Target, a bacterial carbohydrate kinase PfkB domain-containing protein: MKVACFTVATMDYFPQQRRHFPGGNALNQAVRFSDLGLESAFIGAVGTDSAGDTIQSLFEKRHVDTSHMYRLPGATANNQLVNDESGERFGVEGTWTGGVYDEFTMSEADWDHIASFELWSTHADGKHYETALERKSTSNFLVVDFLHFNTYELLLKGRDTVDIAYFGGVPEQQKELEKLSRDFPGVIVLTLGAKGSIAIRDGETFYQPALPLDKVVDTTGCGDAFQSGFTTRYIASRNIQKSLMQGAEMGRKAAMNYGGIQ

Starting nanobody, numbered sequentially along the chain: QVQLVESGGGLVQAGGSLRLSCTASGYTIKDHPMAWYRQAPGKERELVAAIYGLGYTSYADSVKGRFTISRDNTKNTVSLQMDSLKPEDTAVYYCNALTSRKGSGVPYLFWGQGTQVTVSS

Backbone model:
Amino acid sequence: MKVACFTVATMDYFPQQRRHFPGGNALNQAVRFSDLGLESAFIGAVGTDSAGDTIQSLFEKRHVDTSHMYRLPGATANNQLVNDESGERFGVEGTWTGGVYDEFTMSEADWDHIASFELWSTHADGKHYETALERKSTSNFLVVDFLHFNTYELLLKGRDTVDIAYFGGVPEQQKELEKLSRDFPGVIVLTLGAKGSIAIRDGETFYQPALPLDKVVDTTGCGDAFQSGFTTRYIASRNIQKSLMQGAEMGRKAAMNYGGIQ
Amino acid sequence: QVQLVESGGGLVQAGGSLRLSCTASGYTIKDHPMAWYRQAPGKERELVAAIYGLGYTSYADSVKGRFTISRDNTKNTVSLQMDSLKPEDTAVYYCNALTSRKGSGVPYLFWGQGTQVTVSS
Repeated sequence: MKVACFTVATMDYFPQQRRHFPGGNALNQAVRFSDLGLESAFIGAVGTDSAGDTIQSLFEKRHVDTSHMYRLPGATANNQLVNDESGERFGVEGTWTGGVYDEFTMSEADWDHIASFELWSTHADGKHYETALERKSTSNFLVVDFLHFNTYELLLKGRDTVDIAYFGGVPEQQKELEKLSRDFPGVIVLTLGAKGSIAIRDGETFYQPALPLDKVVDTTGCGDAFQSGFTTRYIASRNIQKSLMQGAEMGRKAAMNYGGIQ
Repeated sequence: QVQLVESGGGLVQAGGSLRLSCTASGYTIKDHPMAWYRQAPGKERELVAAIYGLGYTSYADSVKGRFTISRDNTKNTVSLQMDSLKPEDTAVYYCNALTSRKGSGVPYLFWGQGTQVTVSS
């Protein structure tokens, strides 16, 4: 099975640890899908800087196809992240720089390349979500990260096209997502951190408690790791409860490390 | 650049009312989670009220039935109507937003400077 992950890849700085780690939704998904045995490709841009070199080396080491990754003049996307006492991570205000990511747009050749890929993975607030809705065919399975806040308008725009919609949030959003699920044929997944996870389909709710963890180091990329685990199991089995469990297992592993990928 | 500016705090007698407002700039609050927190002297900051994407609301047990959170998308403002105020509601009240920078995929917490509410007996 071939998966296309597009388009965000970052180099994240953790001032508390004084270290840089690769990150970004598409980077994390591409690596996690490859680790789970899929033929994984990253489509996007990194700079001609040392961060871009590091990301390219990571993808090669982790067997991610970079034939449609572009090295552009300028900086690789970057951010600064901090953790609170519970291990939840947040961006430092004013430190996001999109760099070459902001300038990059997928070409017709890029879309043609992934047209035959069975799985597409992206995030909703990126510039390629709406184009993916237009380009997706019945041969593609589309999973989308809608992040920690909703723009339920974007979810409903994708109602006939998005197969799995991922949200991070709080239990109070369950009722909103249950209501929306009646107009969304795909699976809605809500991750709740220490409170576990929920999947919703056609008004039916499935619950997975969080797995035991001795300590939380960093929640960066936990959502992305959960998504890769859930997606892979769901495509293989169509079993929502088993998919929640595999998502939880992958999220637990990610929470024990700094950065999205090491 | 995101800024949250609170207003409407002050001194009020027990049983009275206040309306707090939080105006956002550099950030569109439409359909995004917004919250009010408060911190009393010597206590931890606590969630008071939140409003979510479809307008669902949640409240701390201590304020249910007395406080109402609302949103005005045309003014880019979230408000907290506080009725039947008690001395234990005395605190600094903070507006809070959880958002991402476009395309980053990472949440950012933004806090206002806070506004003081003092309820006299």

All structures and binding changes are computed rather than measured, and reflect how a prediction model rates each variant's interface.

## Trial 1: T99M/Y108R

In the binder's CDR3, Thr99 grazes target Phe149, while Tyr108 hydrogen-bonds to target Asn79 and lies against Gly91, Val92 and Glu93. Predicted affinity decreases sharply. The variant cannot be placed reliably, so its contacts are unknown. Losing the well-connected tyrosine is a plausible cause, though neither edit is tested alone.

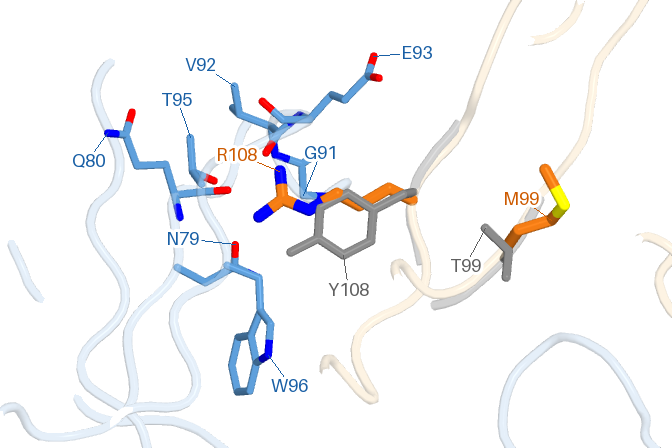
T99M/Y108R overlaid on the parent's pose near target Asn79, Gly91 and Glu93, with old side chains gray, new ones orange and target residues blue. Here and below, any dashes link polar atoms that lie close in one sampled model; the text goes by what most predictions agree on, which may be fewer bonds.

## Trial 2: L54V/G103P

Leu54 in CDR2 rests against target Tyr152 and Glu176, with a backbone hydrogen bond to the latter. The backbone of CDR3's Gly103 bonds to target Tyr101, His123 and Asp125. The variant is predicted to bind worse, and no dependable pose emerges. Valine has less reach, and proline restricts the backbone and lacks an amide hydrogen, so either could be responsible.

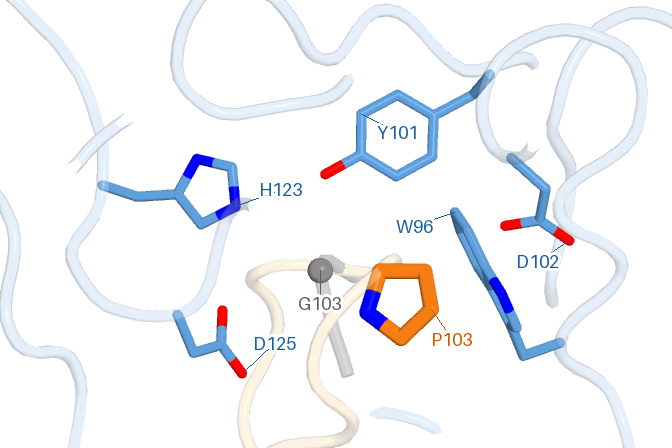
G103P near target Tyr101, His123 and Asp125.

## Trial 3: T99G

This edit removes the binder's Thr99 side chain, which only brushes target Phe149. Predicted affinity increases, and the variant becomes the parent. Gly99 has no consistent partner on the target, so contacts do not explain the gain.

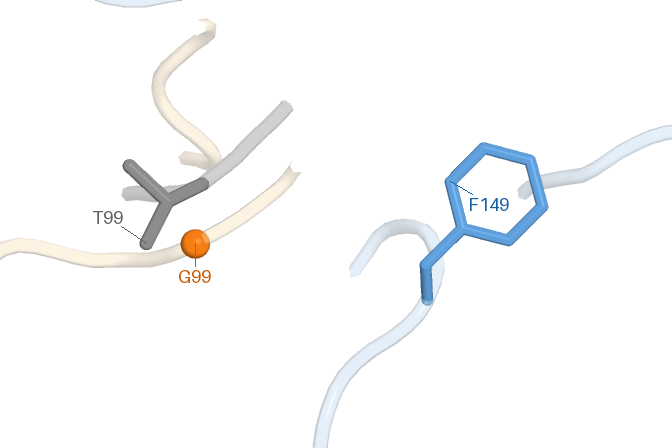
T99G beside target Phe149.

## Trial 4: H32W/G103A

His32 in CDR1 lightly touches target Phe149, Asn150 and Thr151, while binder Gly103 makes backbone hydrogen bonds to target Tyr101, His123 and Asp125. The result is expected to be a much weaker binder and has no trustworthy pose. Both variants that replace Gly103 lose ground, suggesting that the loop needs glycine there, but the bulky tryptophan could also be at fault.

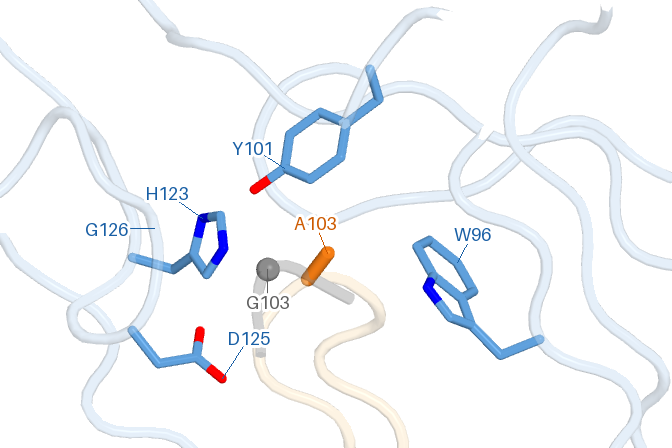
G103A near target Trp96, Tyr101, His123 and Asp125.

## Trial 5: G53K/Y56A

In CDR2, Gly53 and Tyr56 both hydrogen-bond through their backbones to target Glu176, and Tyr56 also leans on target Lys175 and Glu176. The variant is predicted to bind far worse, and its placement is uncertain. Lysine may crowd the loop, or alanine may give up useful packing; this trial cannot separate the two.

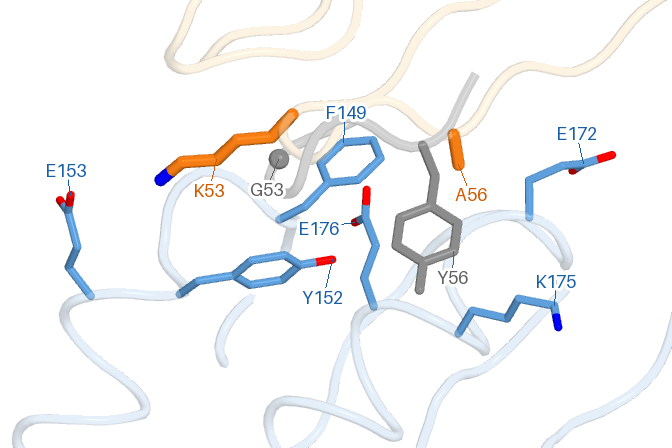
G53K/Y56A near target Tyr152, Lys175 and Glu176.

## Trial 6: R101V/K102G

In CDR3, Arg101 forms a salt bridge with target Glu93 and sits against Trp96, while the binder's Lys102 skims target Trp96 and Asp125. Predicted affinity increases, and both edits carry forward.

Val101 keeps the Trp96 contact without the salt bridge, and Gly102 grazes target Trp96, Tyr101 and Asp102. Target Asp125 gains a hydrogen bond from binder Ser100 and loses the one from Gly103, while framework Glu44 comes close to the like-charged target Glu85. Replacing long, flexible side chains may help the loop settle, but neither edit can be credited alone.

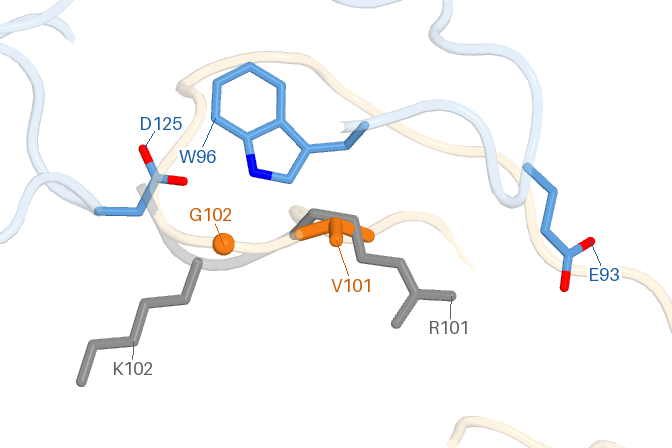
R101V/K102G with target Glu93, Trp96 and Asp125.

## Trial 7: V101T

The binder's Val101, which rests on target Trp96, becomes threonine. Predicted affinity is essentially unchanged, and the parent keeps valine. Thr101 makes the same contact, suggesting that a compact, beta-branched shape matters more here than being fully nonpolar.

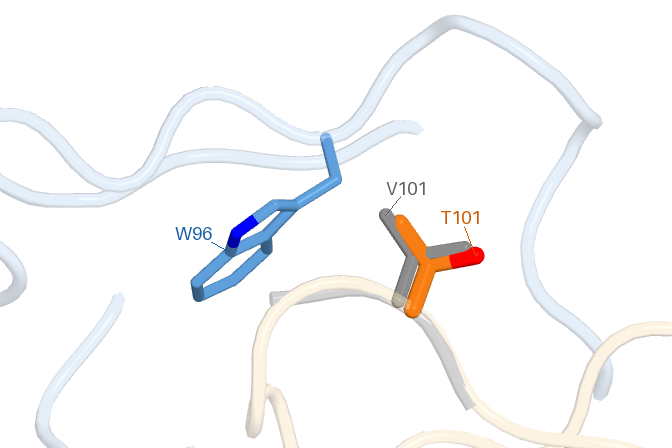
V101T beside target Trp96.

## Trial 8: G99T

This edit restores threonine at binder position 99, where glycine now just reaches target Phe149. The variant is predicted to bind about as well as the parent, so Gly99 stays. Thr99 also grazes Phe149, and binder Gly105 loses a backbone hydrogen bond to target Asp125. Glycine's earlier advantage may have depended on the loop as it was before R101V/K102G.

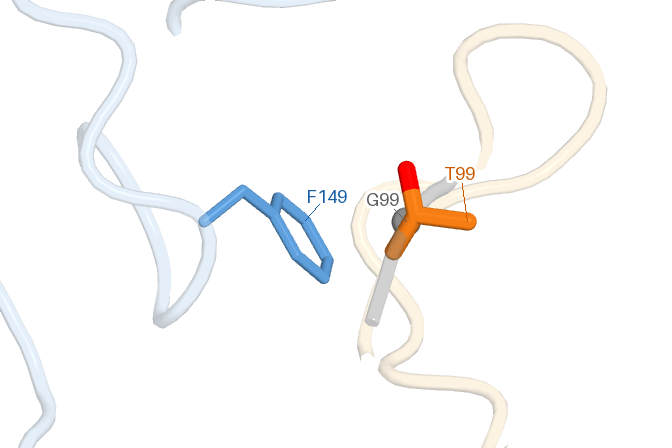
G99T beside target Phe149.

## Trial 9: Y56E

Tyr56 in CDR2 lies against target Lys175 and Glu176, with its backbone bonded to Glu176. The variant is expected to be a stronger binder and becomes the parent. Glu56 preserves all these contacts, so the ring appears dispensable. Its negative charge may complement Lys175, although no salt bridge is modelled.

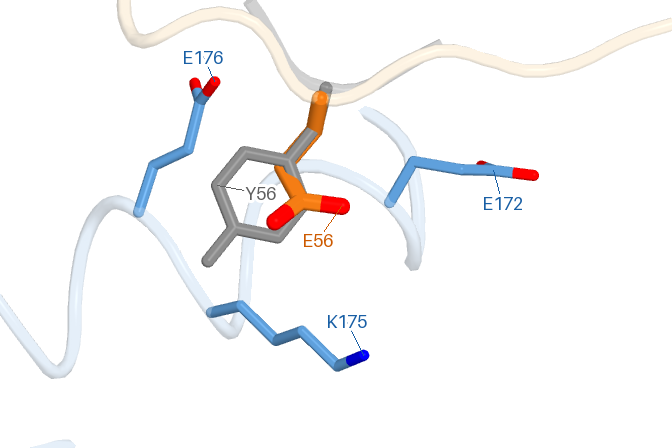
Y56E with target Glu172, Lys175 and Glu176.

## Trial 10: V101L

Leucine replaces binder Val101, which packs against target Trp96. Predicted affinity decreases. Although larger, Leu101 makes only glancing contact with the tryptophan. Leucine branches farther from the backbone than valine or threonine, which probably suits this spot less well.

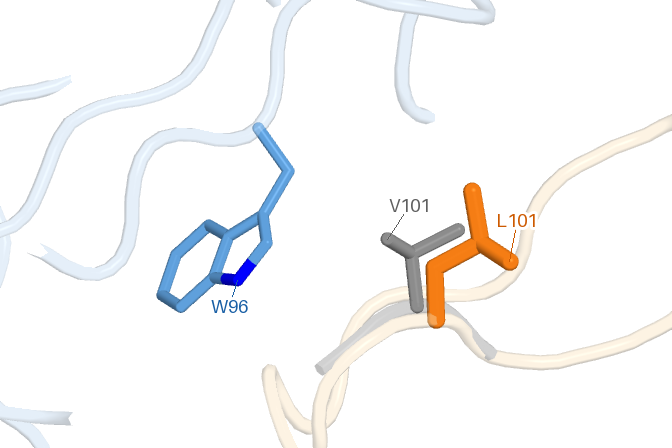
V101L beside target Trp96.

## Trial 11: S58Y

Ser58 in CDR2 sits against target Glu172. With tyrosine there, predicted affinity holds about level, and the edit is not kept. Tyr58 still meets Glu172, and binder Asp31 gains a backbone hydrogen bond to target Asn150. The position seems to have room for a ring without benefiting from one.

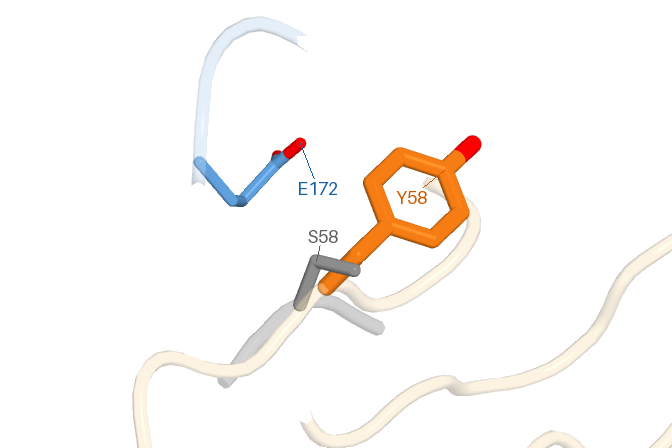
S58Y beside target Glu172.

## Trial 12: G53R

The binder's Gly53 contributes a backbone hydrogen bond to target Glu176. The arginine variant is predicted to bind far worse. Arg53 lies against target Tyr152 instead of making that bond, and its CDR2 neighbours lose packing with target Gln173, Lys175 and Leu180. A long side chain likely displaces the loop despite the acidic surface nearby, which would also fit G53K/Y56A.

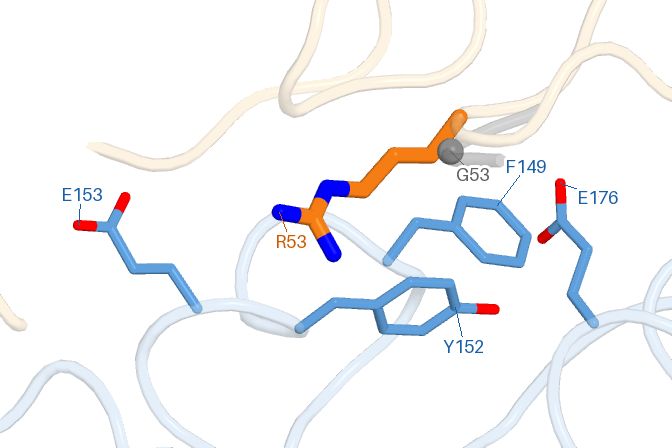
G53R near target Tyr152, Glu153 and Glu176.

## Trial 13: L54S

In the parent, Leu54 nestles against target Tyr152, Glu176 and Leu180, and its backbone bonds to Glu176. Predicted affinity decreases steeply. Ser54 touches only Glu176, the backbone bonds from binder residues 53 to 55 disappear, and binder Tyr52 loses contact with target Gln173. Leucine's hydrophobic bulk probably anchors the whole turn.

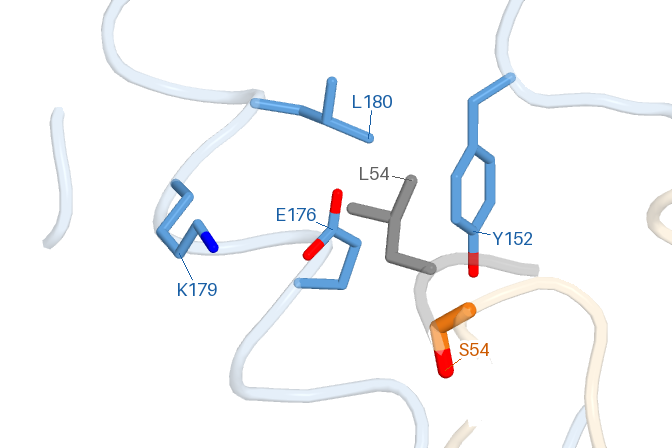
L54S with target Tyr152, Glu176 and Leu180.

## Trial 14: G105N/P107M

In CDR3, Gly105 bonds through its backbone to target Asp125, while Pro107 rests on target Phe90 and shares a backbone hydrogen bond with Gly91. The variant is expected to be a weaker binder.

Asn105 gives up the Asp125 bond but meets target Val8, Asn25, His123 and Leu147, and hydrogen-bonds to Asp145 and the Asn25 backbone. Met107 retains proline's contacts and adds target His148. These added contacts do not explain the decline; burying a polar amide or losing proline's rigidity may outweigh them.

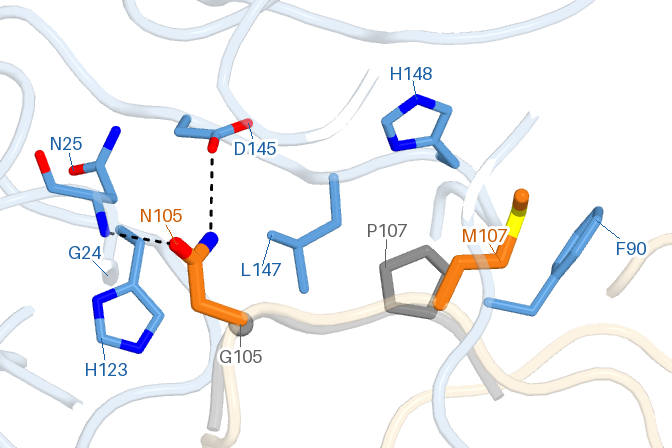
G105N/P107M among target Asn25, Phe90, Asp145 and His148.

## Trial 15: F110S

Phe110 in CDR3 lies against target Glu93. Serine brings a large decrease in predicted affinity. Ser110 hardly reaches Glu93, binder Leu98 loses contact with target Phe90 and His148, and binder Ser100 loses its bond to target Asp125. The ring likely supports the shape of CDR3 as well as touching the target.

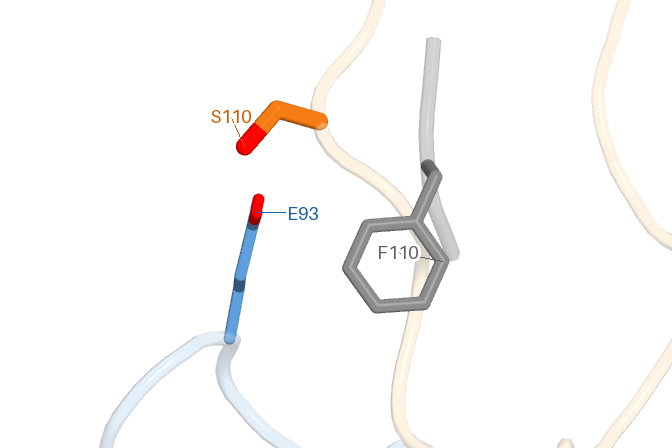
F110S beside target Glu93, with the parent overlaid on the variant's pose.

## Trial 16: S100A

The binder's Ser100 hydrogen-bonds to target Asp125 and touches Phe149. The alanine variant is predicted to bind about equally well, and the parent stands. Ala100 keeps the Phe149 contact without the hydrogen bond, so the hydroxyl appears to add little.

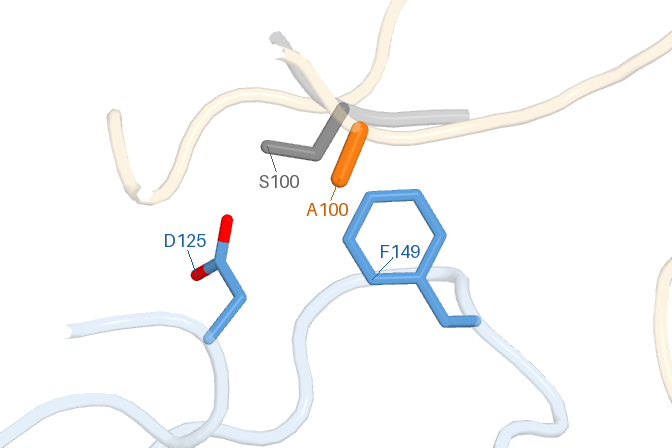
S100A with target Asp125 and Phe149.

## Final design

The best design carries Y56E/T99G/R101V/K102G. It is predicted to bind far better than the starting nanobody, with moderate confidence in the modelled interface.

Final sequence: QVQLVESGGGLVQAGGSLRLSCTASGYTIKDHPMAWYRQAPGKERELVAAIYGLGETSYADSVKGRFTISRDNTKNTVSLQMDSLKPEDTAVYYCNALGSVGGSGVPYLFWGQGTQVTVSS

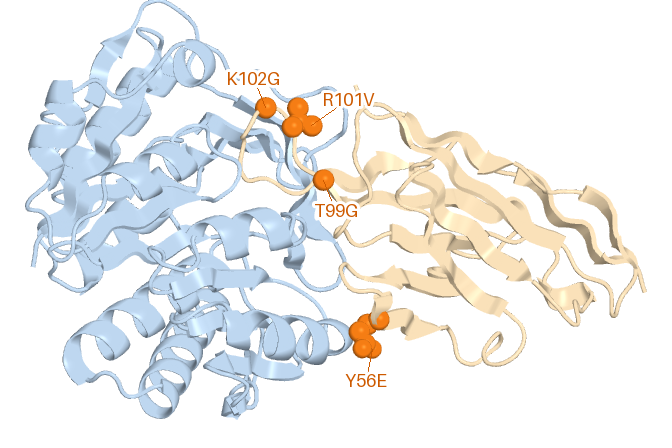
The final complex, with the target pale blue, the binder pale orange and side chains that differ from the start as orange spheres.

## What the target wants

In CDR2, the predictions favor a turn whose backbone bonds to target Glu176. That means glycine at binder position 53, leucine at 54 against target Tyr152 and Leu180, and glutamate over tyrosine at 56, beside target Lys175.

In CDR3, they favor valine or threonine at 101 against target Trp96, and phenylalanine at 110 against target Glu93. The best design also has Gly102 and retains Gly103 and Gly105 near target His123 and Asp125, with Pro107 and Tyr108 along target Phe90 to Glu93, though evidence for these comes only from paired edits. Binder positions 58 and 100 tolerate the substitutions tried, and glycine's benefit at 99 seems to depend on context.

The predictions argue against a long side chain at 53, serine at 54 or 110, and leucine at 101. They also caution against trading loop glycines and prolines for extra contacts.